Engineer: The target is PCQ3_69 from Streptomyces.

Target sequence: MQEALTPELNPQCGNPECSNTITDPKRRKFCCRTCTNRANYLRRGGKEYIYAVFLDKRYGLTMEAYQALVADHAGRCAICNDAPEQRLHIDHDHKSGVVRGLLCRGCNHALGNALDDPARLRAMADYLERHQQSAA

Starting minibinder: NGQESRRSRRRLRDLARMLRREIRRARRRGNHELEEMAKVHLGMALERRRRRTDDDEVEDFVGHVRVFIEDSNQ

A model of the two together, with the target as the first chain:
């Protein structure tokens, strides 16, 4: 607990991950440049901020819009209905740019490897079913 | 000024090199989300270098992305 210390004591470094006091009289908020950068990164939301920038640049989406999509999907992949711990991926039609839904990493990757081609996906399913019947 | 602008361009070039390494690492490990995020930030670094973005903005951007890269490799 960082109860308020008297003004004559060295203040704590503002980086929540750092326990140093600030001893350099030229510094006011952070004990060093590394802690300055780290604290600013965390204050903005860390990895979540980086993802928000990615959403905007890649898809023109706000984080709020993305979270609404997640809620519409109940946190689950639109294909396999799995609720992964990792973030759901945005799936979109490459020609139209329309967002189709949110997918887990595996389903997103599977569509990409099949070149978004239903015929290829059906062939893959058929292949698996034939070998299930054979192995039975 | 010209000296500060040159330093900022070097920092952005060095960041771009770091991001290219991160892209390759993410690709090898099958982390496609990280690969795409790193690619987006690489494009931003190159644009800022071409545009000769303000030195304070460059400092903030470089610092932020470097911490992201470090955090992603823990």
């Amino acid at each position: 607990m960082q109860e308020a210390l008297t003004p004559e004591l060295n203040p704590q470094c503002g980086n929540p991950e750092c326990s140093n006091t600030i001893t350099d009289p030229k510094r006011r908020k952070f004990c060093c440049r590394t802690c300055t950068n780290r604290a600013n990164y965390l204050r903005r939301g860390g990895k979540e901020y980086i993802y928000a920038v990615f959403l905007d640049k890649r898809y023109g989406l706000t984080m709020e819009a993305y979270q609404a999509l997640v809620a519409d999907h109940a946190g689950r992949c639109a294909i396999c209905n799995d609720a992964p711990e990792q973030r759901l991926h945005i799936d979109h039609d490459h020609k139209s740019g329309v967002v189709r839904g949110l997918l887990c990493r595996g389903c997103n990757h599977a569509l990409g490897n099949a070149l978004d081609d239903p015929a290829r996906l059906r062939a893959m399913a058929d292949y698996l079913e034939r070998h299930q019947q054979s192995a039975a | 000024n010209g000296q500060e602008s040159r330093r900022s361009r070097r920092r952005l070039r060095d960041l771009a090199r770091m991001l290219r390494r991160e892209i390759r690492r993410a690709r090898r490990r099958g982390n496609h989300e990280l690969e795409e995020m790193a690619k987006v930030h690489l494009g931003m670094a190159l644009e800022r270098r071409r545009r000769r973005t303000d030195d304070d903005e460059v400092e903030d951007f470089v610092g932020h992305v470097r911490v992201f890269i470090e955090d992603s490799n823990q």

Analyst: Every structure and binding verdict here comes from prediction, not measurement.

Engineer: Binder His41 touches target Ile50 and Val53, and binder Phe68 touches target Tyr41 and Ile50. Is H41T/F68R a better binder than the start?

Analyst: No, it's predicted to be far poorer. Thr41 only grazes Ile50, while Arg68 lies against target Tyr41 and Lys47. Uncovering hydrophobic Ile50 may be the cost, through either substitution.

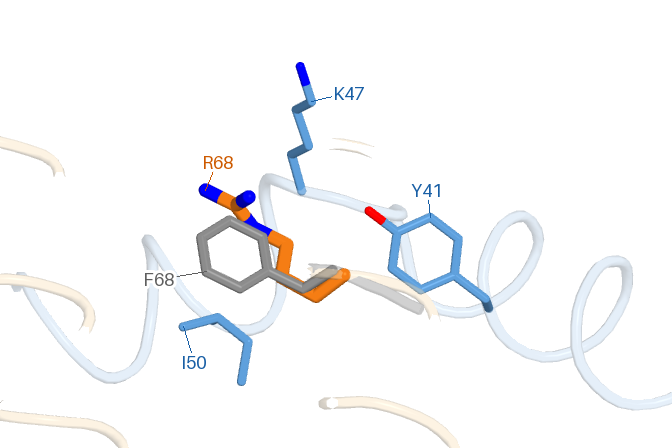
F68R beside target Tyr41, Lys47 and Ile50, with the old side chain gray, the new one orange and target residues blue. In every panel, a dashed line is a polar contact in that particular model; some don't hold up in repeat predictions, and the text doesn't count them.

Engineer: What verdict would you give F68K, replacing only that ring against target Tyr41 and Ile50?

Analyst: Unfavourable; predicted binding drops sharply. No reliable bound arrangement emerges. Lysine's charge probably suits this nonpolar patch poorly.

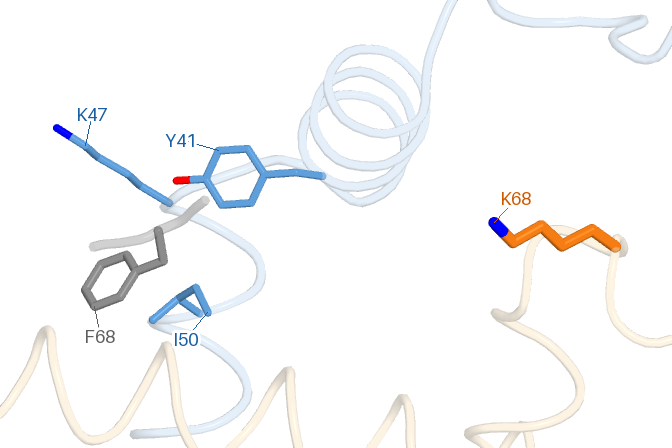
F68K overlaid on the earlier pose, with target Tyr41, Lys47 and Ile50.

Engineer: F68L keeps a hydrophobic side chain at that patch. Does it help or hurt?

Analyst: It hurts badly in the prediction. Leu68 reaches target Tyr41, Tyr49 and Ile50, but the binder shifts, and its Met37 leaves target Tyr51 and Phe54. Hydrophobicity alone seems insufficient.

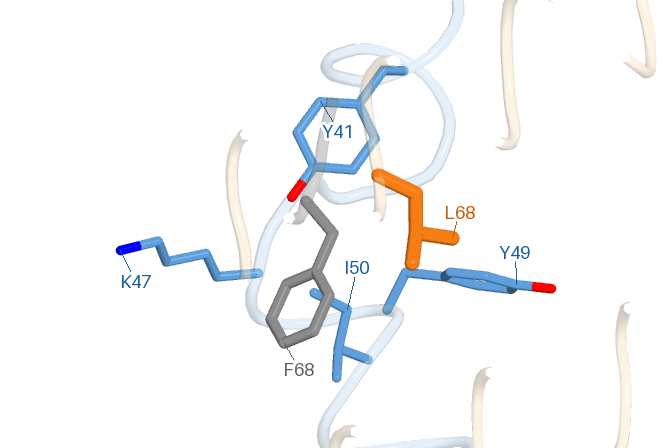
F68L with target Tyr41, Lys47, Tyr49 and Ile50.

Engineer: Binder Glu33 salt-bridges target Arg87 and touches Tyr51 and His89; binder His64 touches target Tyr41, Arg44, Tyr49 and Ile50. Does E33R/H64E gain or lose affinity?

Analyst: It loses predicted affinity. Arg33 keeps Tyr51 but trades the bridge for a hydrogen bond to Arg87's backbone. Glu64 retains only Arg44, bridging it in place of binder Asp60. Either change could be responsible.

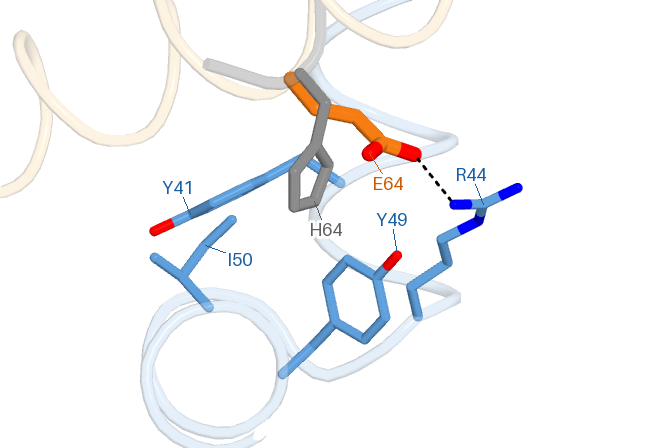
H64E with target Tyr41, Arg44, Tyr49 and Ile50.

Engineer: E33M/M37W replaces that bridging glutamate and binder Met37, which rests on target Ile50, Tyr51 and Phe54. Does it enhance binding?

Analyst: No, it greatly reduces predicted binding, leaving the binder's placement uncertain. Lost charge, tryptophan's bulk or both could explain it.

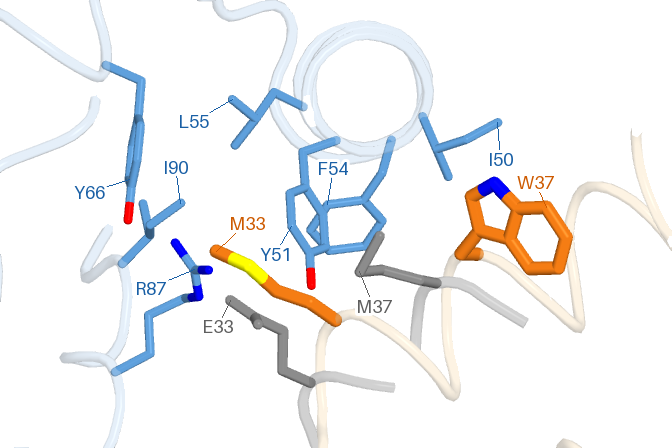
E33M/M37W with target Ile50, Tyr51, Phe54, Arg87 and neighbours.

Engineer: Is binding impaired by E33Q/M44A? Besides the Glu33 bridge, this involves binder Met44, against target Val53 and Lys57.

Analyst: Yes, severely, as modelled. Gln33 keeps only target His89, and Ala44 makes no lasting contact. Losing both charge pairing and hydrophobic packing plausibly accounts for it.

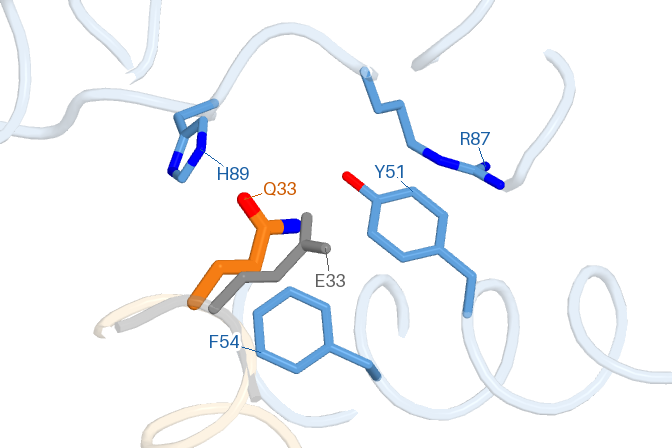
E33Q with target Tyr51, Phe54, Arg87 and His89.

Engineer: Val67, on the binder's third helix, meets target Asn37, Arg38 and Tyr41. Is V67Y a better binder?

Analyst: No, it's predicted to be poorer. Tyr67 keeps those partners, but binder His41 loses target Ile50 and Val53. The larger ring may disturb packing elsewhere.

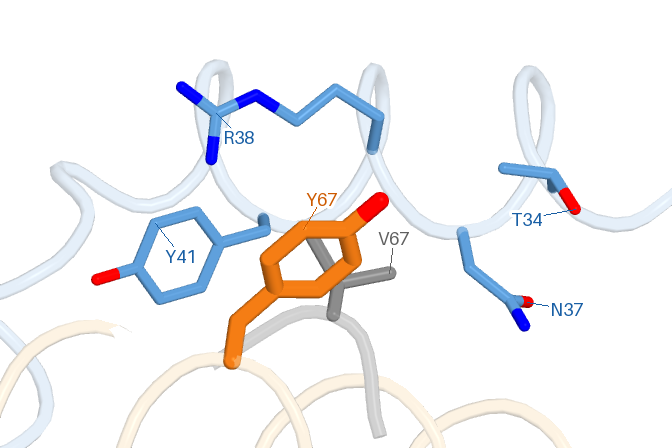
V67Y with target Thr34, Asn37, Arg38 and Tyr41.

Engineer: Binder Asp71 salt-bridges target Arg38, hydrogen-bonds to Tyr41 and touches Lys47. What's your verdict on F68M/D71S, which also replaces the ring against target Ile50?

Analyst: Unfavourable; computed binding falls steeply, with no dependable pose. Removing the ring and the acid may undermine the third helix's hold, though their shares are unknown.

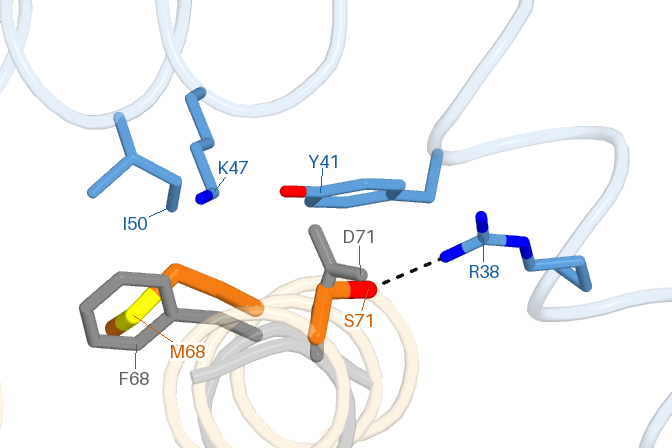
F68M/D71S with target Arg38, Tyr41, Lys47 and Ile50.

Engineer: Does F68V, at the same contact with target Tyr41 and Ile50, help or hurt?

Analyst: It hurts predicted binding greatly, and no convincing complex forms. Valine is probably too short to fill the ring's place.

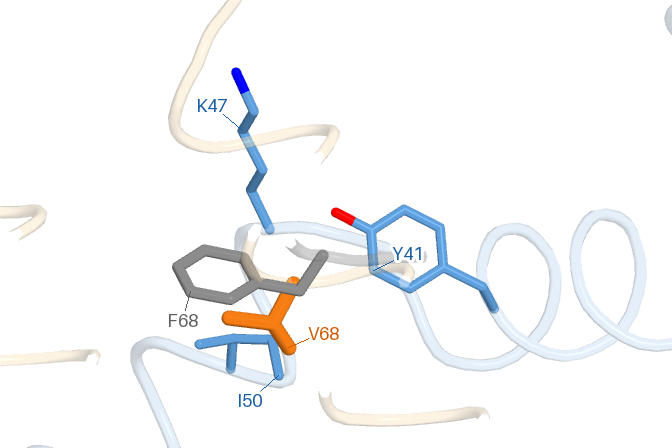
F68V overlaid on the earlier pose, with target Tyr41, Lys47 and Ile50.

Engineer: His32, on the binder's second helix, touches target His109. Tell me whether H32E gains or loses affinity.

Analyst: It gains predicted affinity and replaces the start as the current lead. Glu32 salt-bridges target Arg105, hydrogen-bonds to His109 and touches His89. Matching that positive charge apparently outweighs losing binder Glu36's bridge to target Arg58.

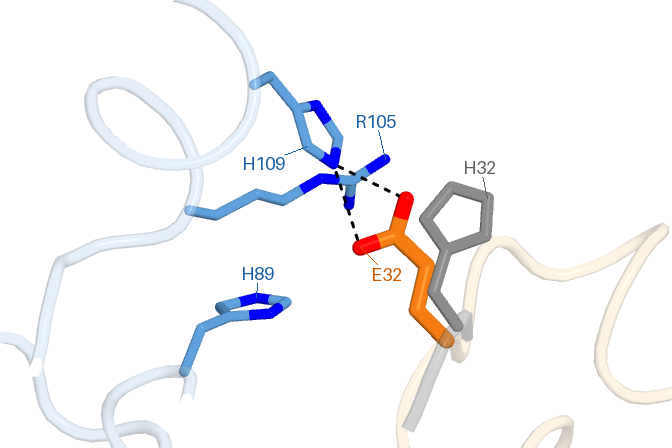
H32E with target His89, Arg105 and His109.

Engineer: Does adding H41E, where the binder's histidine meets target Ile50 and Val53, enhance binding?

Analyst: No, predicted binding is essentially unaltered, so His41 stays. Glu41 still leans on Ile50, suggesting its Val53 contact is dispensable.

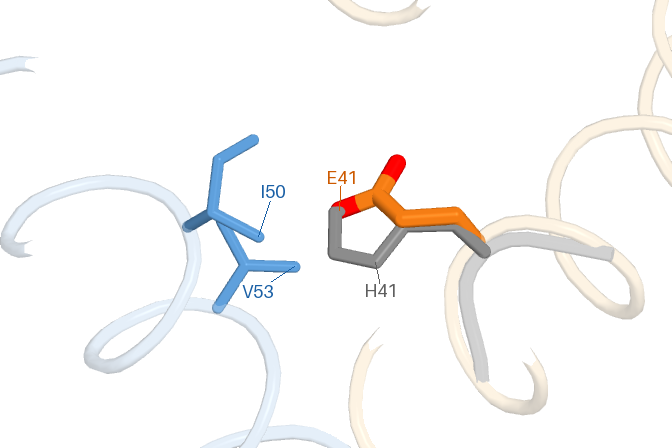
H41E with target Ile50 and Val53.

Engineer: Is binding impaired by M37D, replacing the methionine against target Ile50, Tyr51 and Phe54?

Analyst: Yes, heavily in the prediction, which cannot place the binder reliably. Burying a short, charged side chain against that hydrophobic surface is likely costly.

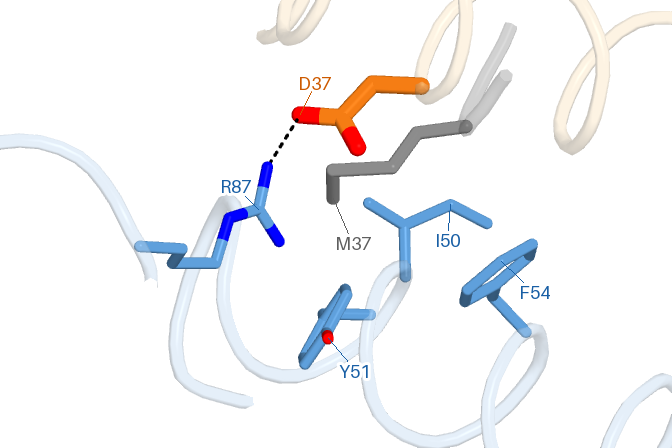
M37D with target Ile50, Tyr51, Phe54 and Arg87.

Engineer: In the current lead, Phe68 rests on target Ile50. Is F68L a better binder in this background?

Analyst: No, it's again predicted to be far poorer. Leu68 touches target Tyr41, Tyr49 and Ile50, but the binder moves, breaking its Glu32 hydrogen bond to target His109. The ring may set the binder's orientation.

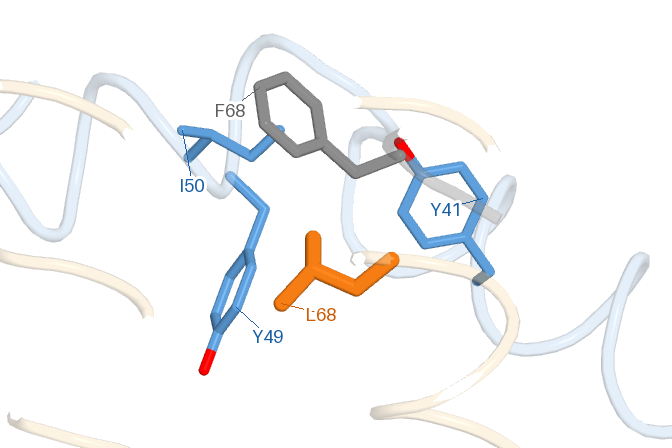
F68L with target Tyr41, Tyr49 and Ile50.

Engineer: What verdict would you give A38L/H64Q? Binder Ala38 has no stable target contact, while His64 sits among target Tyr41, Arg44, Tyr49 and Ile50.

Analyst: Favourable; predicted binding goes up, and both join H32E in the current lead. Gln64 hydrogen-bonds to target Arg44 and the backbones of Asn37 and Tyr41, while binder Glu47 gains a bridge to target Lys57. The amide's bonds are a plausible cause, but Leu38, though still off the interface, could contribute indirectly.

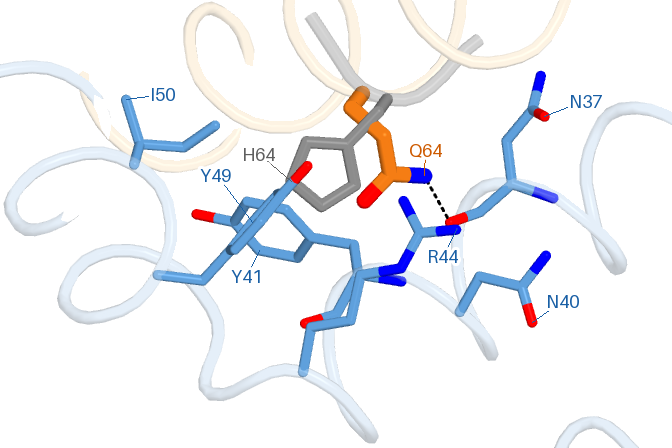
H64Q with target Asn37, Asn40, Tyr41, Arg44, Tyr49 and Ile50.

Engineer: Binder His41 now only brushes target Ile50 and Val53; binder Val67 still meets target Asn37, Arg38 and Tyr41. Does H41F/V67N help or hurt?

Analyst: Neither, by prediction, so the lead stands. Phe41 contacts Ile50 and Asn67 hydrogen-bonds to Arg38, but binder Gln64 loses its bond to Tyr41's backbone. Gains and losses may cancel.

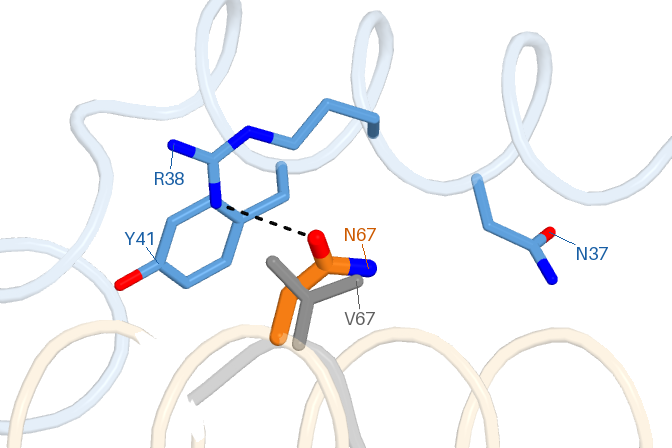
V67N with target Asn37, Arg38 and Tyr41.

Engineer: G63A/V67N changes that valine and binder Gly63, which skims target Asn37. Does it gain or lose affinity?

Analyst: Neither; expected affinity is about unchanged, and the variant isn't kept. Ala63 settles against Asn37 and Asn67 bonds to target Arg38, perhaps offset by binder Gln64 losing its bond to Asn37.

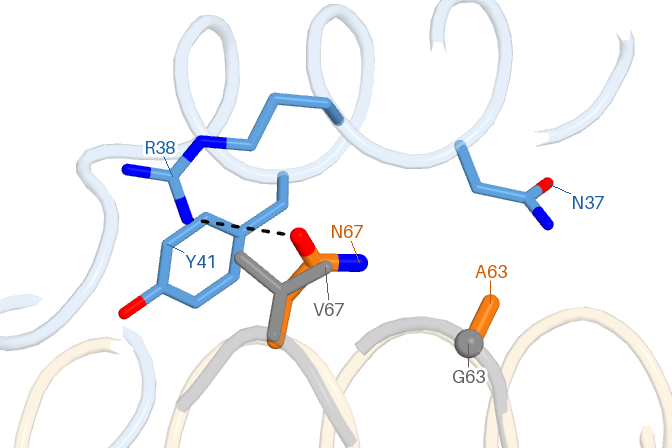
G63A/V67N with target Asn37, Arg38 and Tyr41.

Engineer: E33D/G63L changes the same glycine and binder Glu33, which touches target Tyr51 and bridges Arg87. Does it enhance binding?

Analyst: No, it reduces modelled binding. Asp33 loses both partners, probably for lack of reach. Leu63 meets target Asn37 and Asn40, but binder Gln64 loses its hydrogen bonds, possibly through crowding. Either could matter.

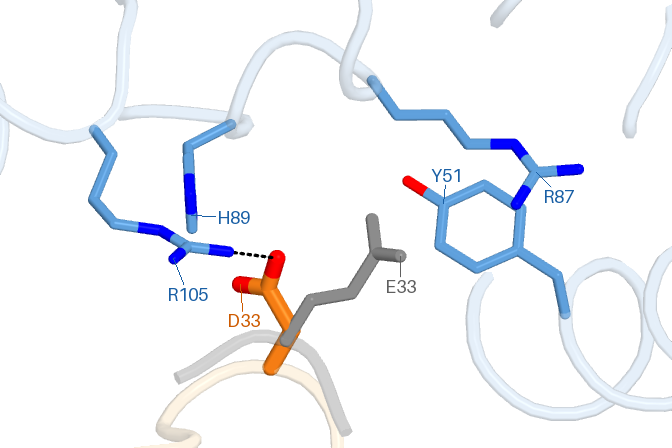
E33D with target Tyr51, Arg87, His89 and Arg105.

Engineer: Binder Glu70 has no persistent target contact. Is binding impaired by E70R?

Analyst: No, predicted binding is preserved, and the lead is unchanged. Arg70 doesn't engage the target either, which probably makes the charge reversal harmless.

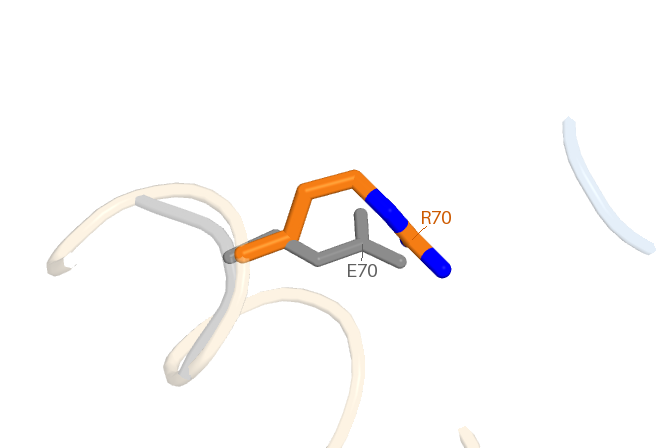
E70R, with no target residue near enough to draw.

Engineer: Which design is best overall?

Analyst: H32E/A38L/H64Q, predicted to bind far better than the start, with a confidently modelled interface.

Final sequence: NGQESRRSRRRLRDLARMLRREIRRARRRGNEELEEMLKVHLGMALERRRRRTDDDEVEDFVGQVRVFIEDSNQ

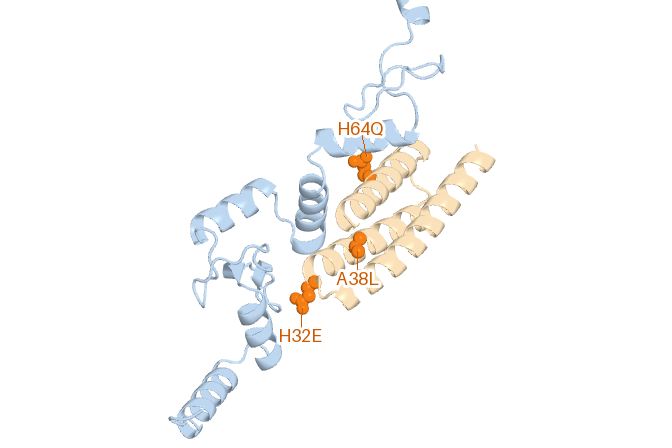
The final complex, with the target pale blue, the binder pale orange and the H32E/A38L/H64Q side chains as orange spheres.

Engineer: What does this target want from a binder?

Analyst: The predictions favour a hydrophobic centre flanked by acids. Keep binder Phe68 against target Tyr41 and Ile50, and binder Met37 against target Ile50, Tyr51 and Phe54. Binder Val40, Met44 and Val67 extend that packing.

Around it, they favour glutamates at binder positions 32 and 33, facing target Arg105 and Arg87, and a neutral, hydrogen-bonding glutamine at 64, accompanied by Leu38. The evidence for 33 and 64 comes only from paired substitutions.

They disfavour leucine, valine or lysine at binder position 68, aspartate at 37 and tyrosine at 67. Binder positions 41 and 70 appear more tolerant.